# Nanobody design against a Hypocreales iron-type alcohol dehydrogenase/GldA domain protein

The target is an alcohol dehydrogenase iron-type/glycerol dehydrogenase GldA domain-containing protein from Hypocreales.

Target sequence: MASYEYNESNQRVLFGEDSLSKLPSELSKLGCTKPLILTTPSKASYVDDVAKLLSGQIAGSFTRVTMHTPKEVTEEALKHLTSVGADCFVSIGGGSAVGLGKALFVRTGLPHICIPTTYAGSEMTPIVGQTENRVKVTHVDRKAIPAVVIYDVKLTLTLPTNISATSGLNAMAHAGMWTSTT

Starting nanobody, numbered sequentially along the chain: QVQLQESGGGLVQAGGSLRLSCTASGRTFSISALGWFRQAPGKEREFVATVNVFTGKTDYADSVKGRFTISRDNAKNTVYLQMNSLKPEDTAVYYCAADTYVREPYSLDWEYWGQGTQVTVSS

In silico complex, binder last:
């Protein structure tokens, strides 16, 4: 079993089999006790898994994550986050979940933890997108890079097994080329 | 779409205290930052104190640190500025501000502003 920890200036990246088990300690390091879980409907079963891992210590979930980060979805999530009193958010899934997490960060300043199920690449970039009136607008916010990314090998289907943790994570962070080779 | 209403200004002697209130109405679910700014006659508007609605993080201008405290009541969409040990140089119109994004505290680029409340500190 290989597991690795990689830190850039404002991001922690954890990689390995069962690395999801590190989520409680990563939340503790951020001072977070009430995460809101962000996922698509198709990944909603992960909410129960994360709740068990955190001994029920979650604010709740938001499962209406969709493509292209529509502004109305972001505002719906913001209302929900406020109503349940969340102090951070954990996105589980691909680019849609990551995109919402970034959009919520620029609105709130609350920590964003990513648990990718595919290697989207966007979890490693400062690019924030939001779609309004069918037009997607993007901007760069260096602080919007997720504070923590947990690549659990059991959850990702496309992560190459032949990349060393240091070398491969650095390449994935800079180039985003991982997902384009499949 | 957000309206802000300040209250609590007035005349006070140096060394005294005042508490300002600002109540937000309208689309308040979208407010991420609240703050207080002030403008003395003939001077530029300046940052006083801010609070992030979600994180609770506060920031203060150096000139008011230790004397002023920003706080809020989440349930009432109200932000307060407790001003202690007031000095004549604190005399200004105090403005409440709100933003739907996290802002750098020194920026004057906030989306919504109140009408202001006068604070006068006599020597």
């Amino acid at each position: 079993m290989a597991s690795y920890e990689y830190n850039e200036s404002n991001q922690r990246v954890l990689f390995g089999e069962d690395s999801l088990s590190k989520l409680p300690s990563e939340l503790s390091k951020l001072g977070c006790t009430k995460p809101l879980i962000l996922t698509t409907p198709s990944k909603a079963s992960y909410v129960d898994d994360v709740a068990k891992l955190l001994s029920g210590q979650i604010a709740g979930s938001f499962t209406r994550v969709t493509m292209h980060t529509p502004k109305e979805v972001t505002e719906e999530a913001l209302k929900h986050l406020t109503s349940v009193g969340a102090d951070c958010f954990v996105s589980i899934g691909g680019g849609s979940a990551v995109g919402l997490g970034k959009a919520l960060f620029v609105r709130t300043g609350l920590p964003h933890i990513c648990i990718p199920t595919t290697y989207a690449g966007s979890e490693m970039t400062p690019i924030v997108g939001q779609t309004e009136n069918r037009v997607k607008v993007t901007h760069v916010d260096r602080k919007a890079i997720p504070a923590v990314v947990i690549y659990d090998v059991k959850l990702t289907l496309t992560l190459p097994t032949n990349i060393s943790a240091t070398s491969g994570l650095n390449a994935m962070a800079h180039a985003g080329m991982w997902t384009s080779t499949t | 779409q957000v309206q802000l209403q300040e209250s609590g200004g007035g005349l006070v002697q140096a060394g005294g205290s005042l508490r300002l209130s600002c109540t937000a109405s309208g689309r308040t679910f979208s407010i991420s930052a609240l703050g207080w700014f002030r403008q003395a006659p003939g001077k530029e508007r300046e940052f006083v104190a801010t609070v992030n609605v979600f994180t609770g993080k506060t920031d203060y201008a150096d000139s008011v640190k230790g004397r002023f405290t920003i706080s809020r009541d989440n349930a009432k969409n109200t932000v307060y500025l407790q001003m202690n040990s007031l000095k004549p140089e604190d005399t200004a119109v105090y403005y409440c501000a709100a933003d739907t994004y996290v802002r750098e505290p020194y920026s004057l680029d906030w989306e919504y502003w109140g009408q202001g409340t006068q604070v006068t500190v006599s020597s």

All structures and outcomes here are computed predictions, untested by experiment.

## Candidate 1

With tyrosine in place of Phe54 in CDR2, the nanobody is expected to be a stronger binder. Phenylalanine lies against the target's Leu78, Leu81, Thr108 and Leu110. Tyrosine keeps Leu78 and hydrogen-bonds to Thr82 through its own backbone. Nearby, binder Asn52 switches its hydrogen bond from the backbone of target Thr108 to that of Arg107, and binder Thr55 reaches Thr108. CDR1 gives up contacts, including Arg27's salt bridge to target Glu75. The added hydroxyl seems to act by reseating the loops. This becomes the parent sequence.

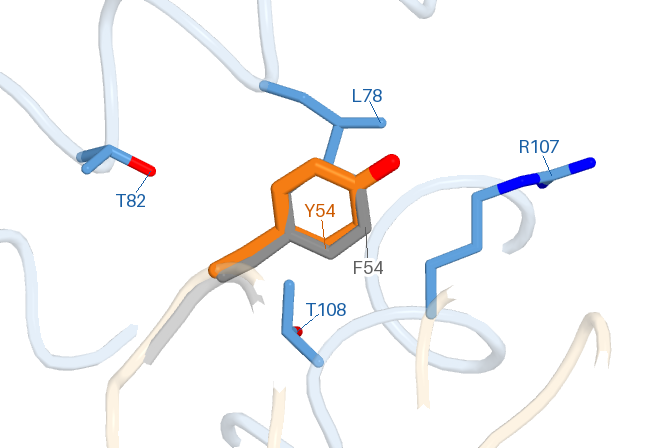
Tyrosine (orange) in place of Phe54 (gray, old binder laid onto the new pose), with target Leu78, Thr82, Arg107 and Thr108 (blue). In every panel, a dashed line is a polar contact in that particular model; the description keeps to bonds found in a majority of the models.

## Candidate 2

Isoleucine in place of Tyr54, with leucine in place of Tyr101 and tyrosine in place of Glu104 in CDR3, is expected to make a far weaker binder. No reliable pose emerges. The replacements remove two interface rings, including Tyr101's against target Val106, Arg107 and His139, and the salt bridge from Glu104 to target Lys143. Any of these losses could matter.

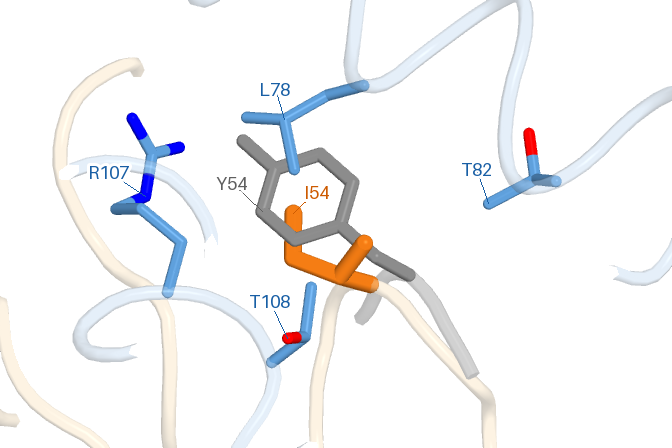
Isoleucine in place of Tyr54, with target Leu78, Thr82, Arg107 and Thr108.

## Candidate 3

Asparagine in place of Tyr54 gives what is expected to be a weaker binder. It still touches target Leu78 and hydrogen-bonds to the Arg107 backbone, but the bond to Thr82 is gone, and binder Asn52 returns to Thr108. A small amide probably covers this partly hydrophobic surface less well than a ring.

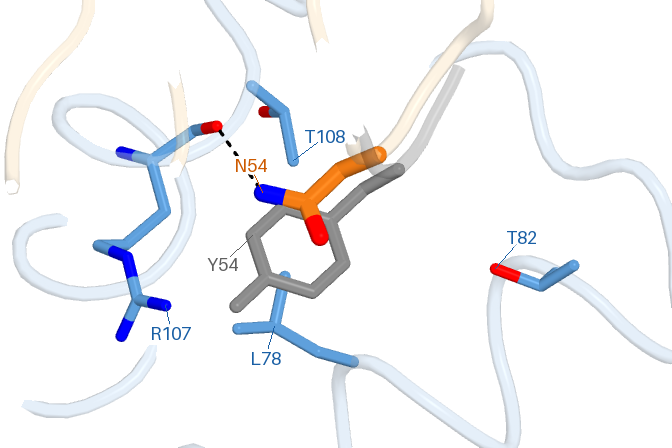
Asparagine in place of Tyr54, with target Leu78, Thr82, Arg107 and Thr108.

## Candidate 4

This candidate has leucine in place of Phe29 and glycine in place of Ser32 in CDR1, plus arginine in place of Tyr101. It is expected to be a much weaker binder. Leucine loses the ring's contacts with target Lys71 and Glu75, glycine only grazes Arg107, and arginine keeps just Val106, bringing positive charge to an already basic region. Binder Tyr54 also loses its bond to Thr82.

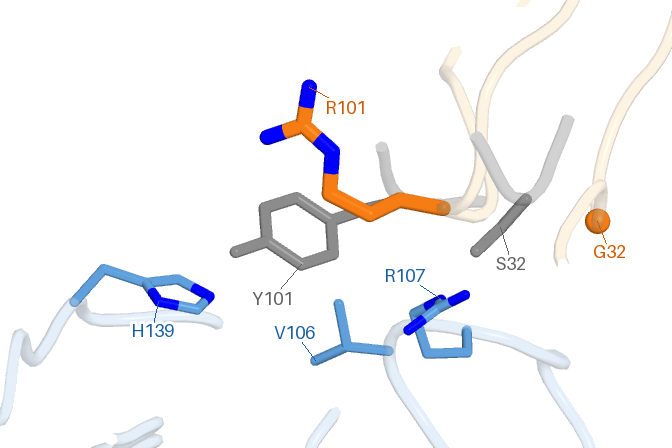
Arginine in place of Tyr101 and glycine in place of Ser32, with target Val106, Arg107 and His139.

## Candidate 5

A far weaker binder is also expected from arginine in place of Phe29, asparagine in place of Ser32 and phenylalanine in place of Tyr101. The complex cannot be modelled with confidence. Phenylalanine preserves the ring at 101, so I suspect a positive charge near target Lys71 or crowding at Arg107, though neither is isolated.

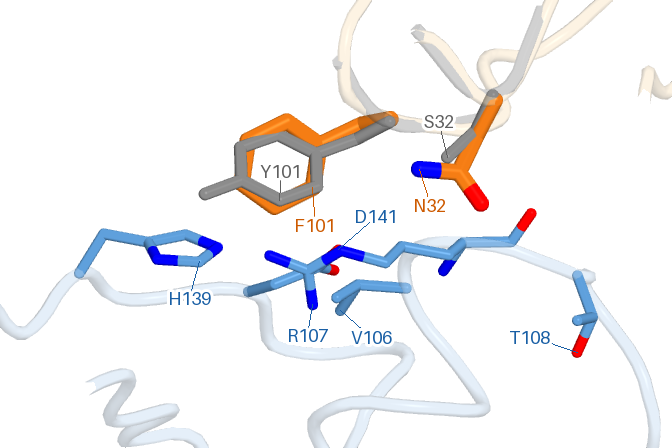
Phenylalanine in place of Tyr101 and asparagine in place of Ser32, laid onto the parent's pose, with target Val106, Arg107 and His139.

## Candidate 6

With leucine in place of Ser32 and tryptophan in place of Val102 in CDR3, we expect a much weaker binder. Its placement is uncertain. Both original residues touch target Arg107, and Val102 pairs backbone to backbone with Val106. Enlarging both may prevent that close approach.

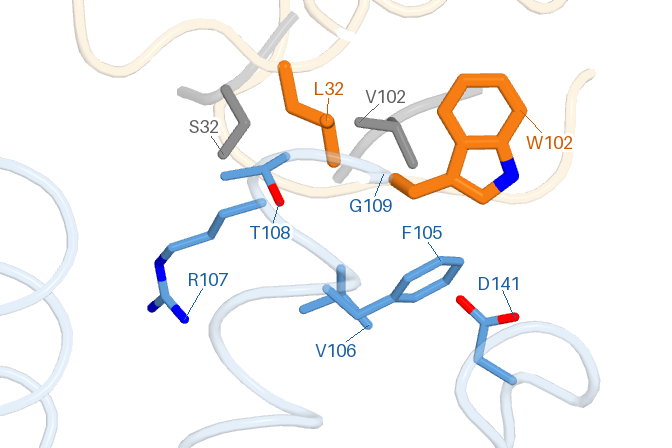
Tryptophan in place of Val102 and leucine in place of Ser32, with target Phe105 through Gly109.

## Candidate 7

Histidine in place of both Phe29 and Tyr101, with phenylalanine in place of Val102, is expected to leave binding about the same. His29 only brushes the target, and His101 retains just His139. Phe102, however, keeps the backbone bond to target Val106 and spreads over Phe105, Val106, Thr108 and Gly109. Its broader contact may offset the histidines' losses. The parent sequence stays.

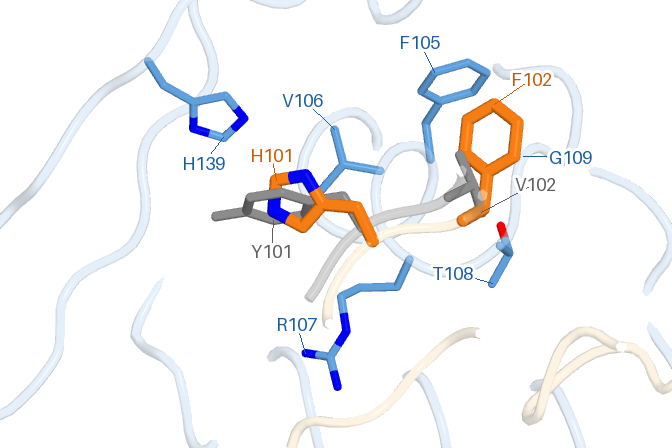
Phenylalanine in place of Val102 and histidine in place of Tyr101, with target Phe105 through Gly109 and His139.

## Candidate 8

Alanine in place of Ser32 is expected to be a comparable binder. Either side chain rests against target Arg107, so the serine hydroxyl appears dispensable. The parent keeps serine.

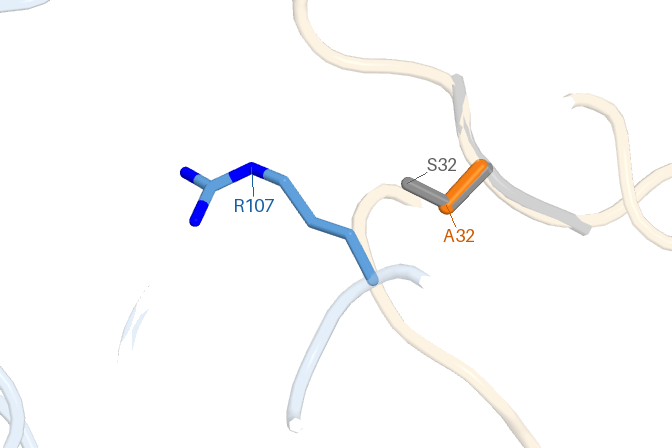
Alanine in place of Ser32, with target Arg107.

## Candidate 9

Proline in place of Arg27 in CDR1 is expected to yield a weaker binder. In this parent, the arginine forms a salt bridge with Glu132 on a target strand. Proline makes no lasting contact, and the lost charge pair is the likely cost.

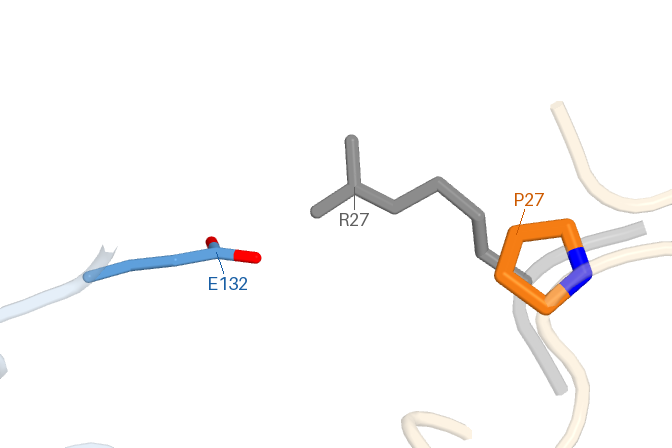
Proline in place of Arg27, with target Glu132.

## Candidate 10

Lysine in place of Thr100 in CDR3, together with tyrosine in place of Trp110, is expected to produce a stronger binder. Threonine only skims target Arg107. Lysine reaches Glu132 for a salt bridge, although it also sits near Arg107's like charge. Binder position 110 has no persistent target contact either way. The bridge is a plausible explanation, but an indirect effect from 110 cannot be excluded. Both replacements enter the parent sequence.

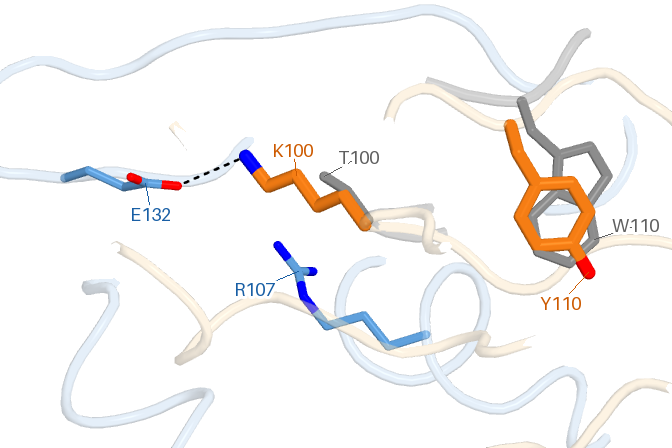
Lysine in place of Thr100 and tyrosine in place of Trp110, with target Arg107 and Glu132.

## Candidate 11

CDR2 takes arginine in place of Asn52 and histidine in place of Thr55, and the result is expected to be a far weaker binder. Arginine bonds to the backbone of target Thr108 instead of Arg107. Histidine keeps Leu110 but loses Thr108, and binder Tyr54 loses contact with Arg107 and Thr108. The larger side chains seem to unseat the loop from the end of this helix.

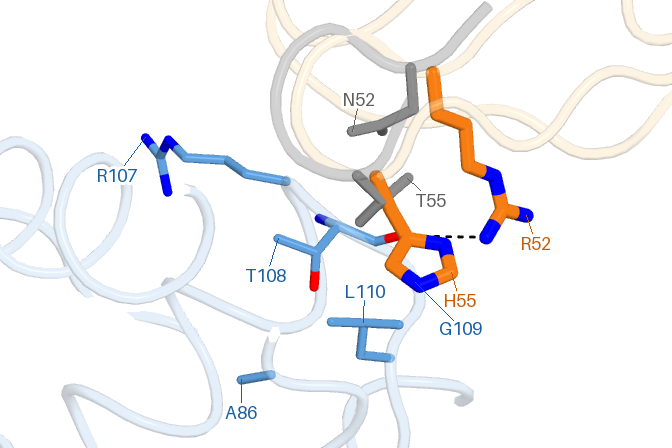
Histidine in place of Thr55 and arginine in place of Asn52, with target Arg107 through Leu110.

## Candidate 12

We expect a much weaker binder with methionine in place of Asn52 and leucine in place of Glu104. Neither new residue holds on to the target. Hydrophobic side chains cannot supply the hydrogen bond to the Arg107 backbone or the salt bridge to Lys143, and both disappear together.

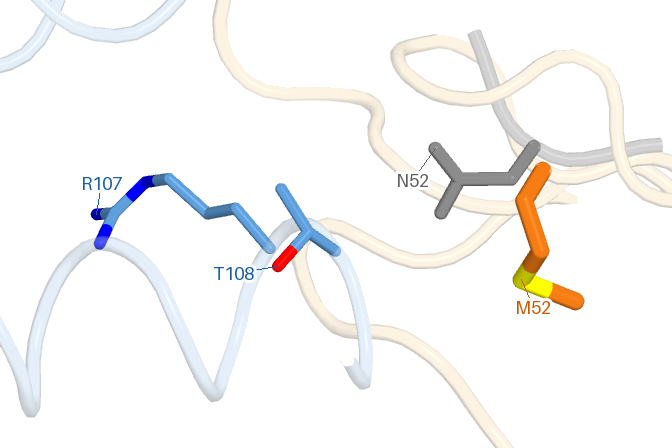
Methionine in place of Asn52, with target Arg107 and Thr108.

## Candidate 13

Three CDR1 replacements, proline in place of Arg27, alanine in place of Ser32 and threonine in place of Ala33, are expected to make a stronger binder. The contacts do not explain it: positions 27 and 33 stay off the target, and 32 still touches Arg107. Unlike in candidate 9, Arg27 has no salt bridge to lose in this parent, which may be why proline is now tolerated. All three are carried forward.

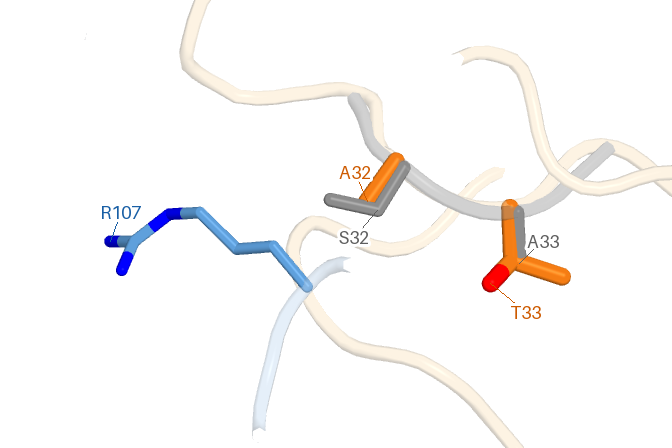
Alanine in place of Ser32 and threonine in place of Ala33, with target Arg107.

## Candidate 14

Leucine in place of Asn52 and methionine in place of Lys100 are expected to give a far weaker binder. Leucine loses the hydrogen bond to target Arg107. Lysine only grazes Arg107 in this parent, whereas methionine lies against it and adds a backbone hydrogen bond. That evidently does not compensate, and binder Phe29 slides from target Lys71, Thr74 and Glu75 to Lys79.

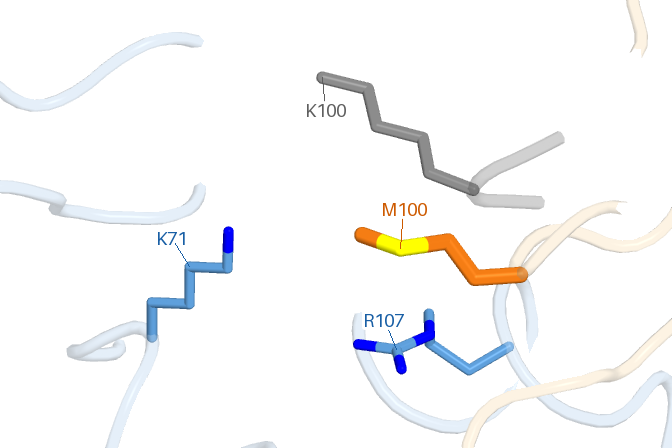
Methionine in place of Lys100, with target Lys71 and Arg107.

## Candidate 15

With serine in place of Asn52, isoleucine in place of Tyr54 and glycine in place of Thr55, the expectation is a much weaker binder. No dependable arrangement is found. CDR2 loses its amide, its ring and the threonine that meets target Thr108 and Leu110, probably leaving too little to position it.

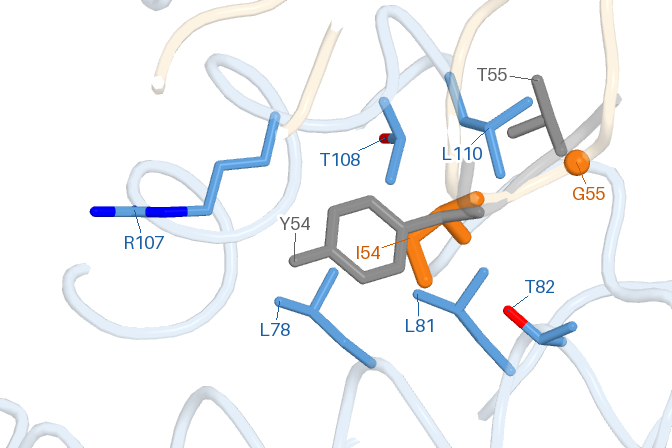
Isoleucine in place of Tyr54 and glycine in place of Thr55, laid onto the parent's pose, with target Leu78, Thr82, Thr108 and Leu110.

## Candidate 16

Aspartate in place of both Phe29 and Tyr101 is expected to make a far weaker binder. In the parent, Phe29 spans target Lys71, Thr74, Glu75, Arg107, Gln130 and Glu132, while Tyr101 covers Val106, Arg107 and His139. Both aspartates make only glancing contacts. Opposite charge near Arg107 apparently cannot replace two broad rings, and Glu75 may repel Asp29.

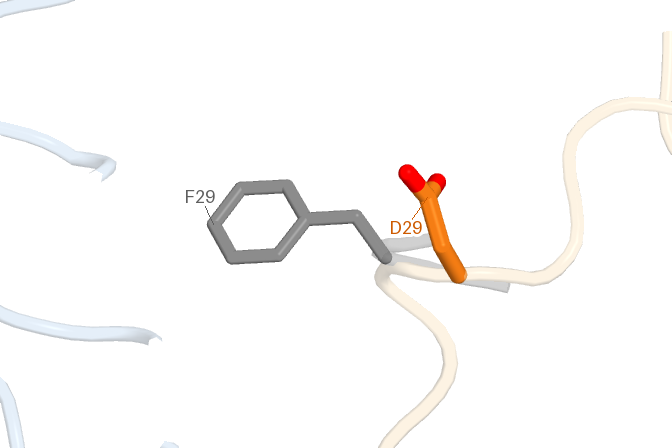
Aspartate in place of Phe29, with the old binder laid onto the new pose and no target residue close enough to draw.

## Candidate 17

A much weaker binder is expected with glycine in place of Tyr54. The model cannot settle on a pose. This single replacement removes the ring lying against target Leu78, Arg107 and Thr108 and may loosen the loop, which suggests Tyr54 is an anchor.

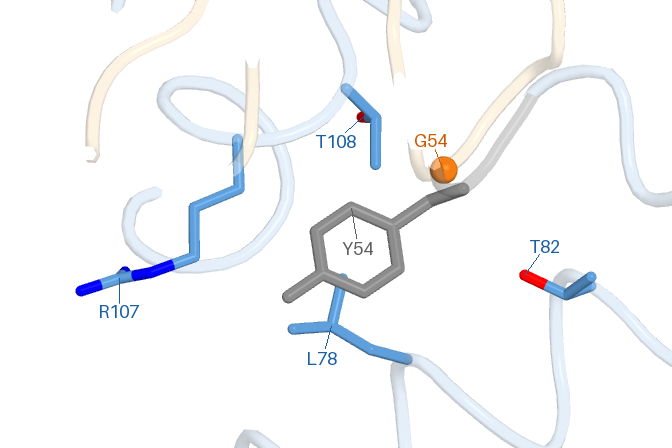
Glycine in place of Tyr54, laid onto the parent's pose, with target Leu78, Thr82, Arg107 and Thr108.

## Candidate 18

Phenylalanine in place of Tyr54 restores the starting residue and is expected to be a far weaker binder. The ring contacts target Leu78, Thr82, Thr108 and Leu110, but loses Arg107 and the backbone bond to Thr82. Binder Phe29 shifts to Lys79, and Lys100 approaches the like-charged target Lys71. As in candidate 1, the hydroxyl appears to influence how the whole nanobody sits.

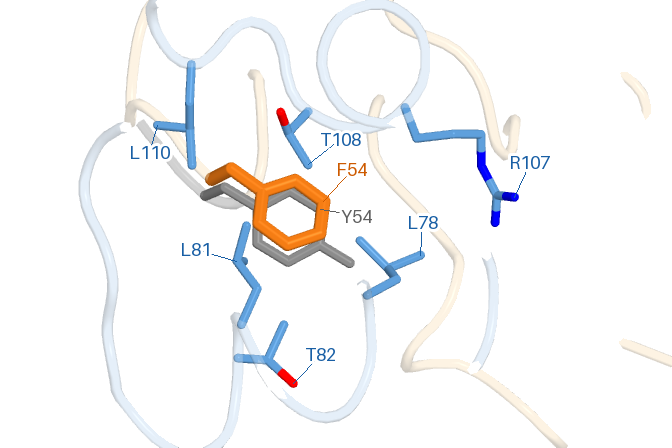
Phenylalanine in place of Tyr54, with the old binder laid onto the new pose and target Leu78, Thr82, Arg107, Thr108 and Leu110.

## What the predictions favor

Candidate 13 is the best overall. It carries Pro27, Ala32, Thr33, Tyr54, Lys100 and Tyr110, has a confidently modelled interface, and is expected to be a far stronger binder than the starting nanobody.

Final sequence: QVQLQESGGGLVQAGGSLRLSCTASGPTFSIATLGWFRQAPGKEREFVATVNVYTGKTDYADSVKGRFTISRDNAKNTVYLQMNSLKPEDTAVYYCAADKYVREPYSLDYEYWGQGTQVTVSS

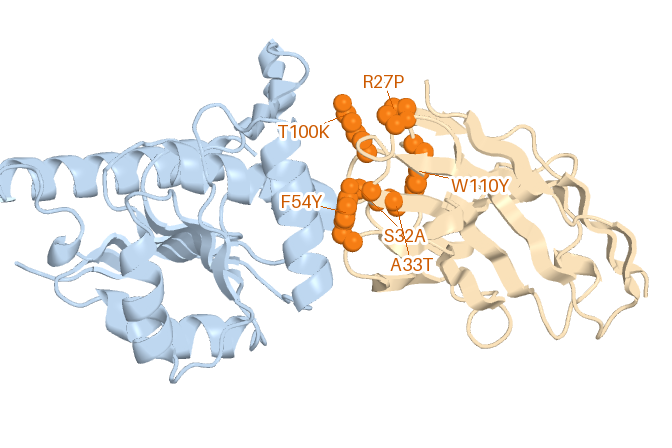
The final complex, with the target pale blue, the binder pale orange and side chains that differ from the start as orange spheres.

The predictions favor a binder that surrounds the helix end at target Val106, Arg107 and Thr108. The clearest preference is tyrosine at binder position 54, beside target Leu78 and Thr82; phenylalanine, asparagine and glycine each fare worse as single replacements. Alanine or serine suits position 32, against Arg107.

Other preferences rest on combined replacements and are less certain. Asn52 supplies a compact hydrogen-bond donor to the Arg107 backbone, and Thr55 fits against target Thr108 and Leu110. Rings at 29 and 101 give broad contact, position 102 holds a backbone bond to target Val106 with valine or phenylalanine, and Glu104 pairs with target Lys143. Lysine at 100 accompanies a predicted gain, though its bridge to Glu132 does not persist in the final model.

The changes to avoid are hydrophobic or long side chains at 52, charges at 29 and 101, bulk at 32, and loss of the acid at 104. Position 27 depends on context, so check whether an arginine there is making a salt bridge before replacing it.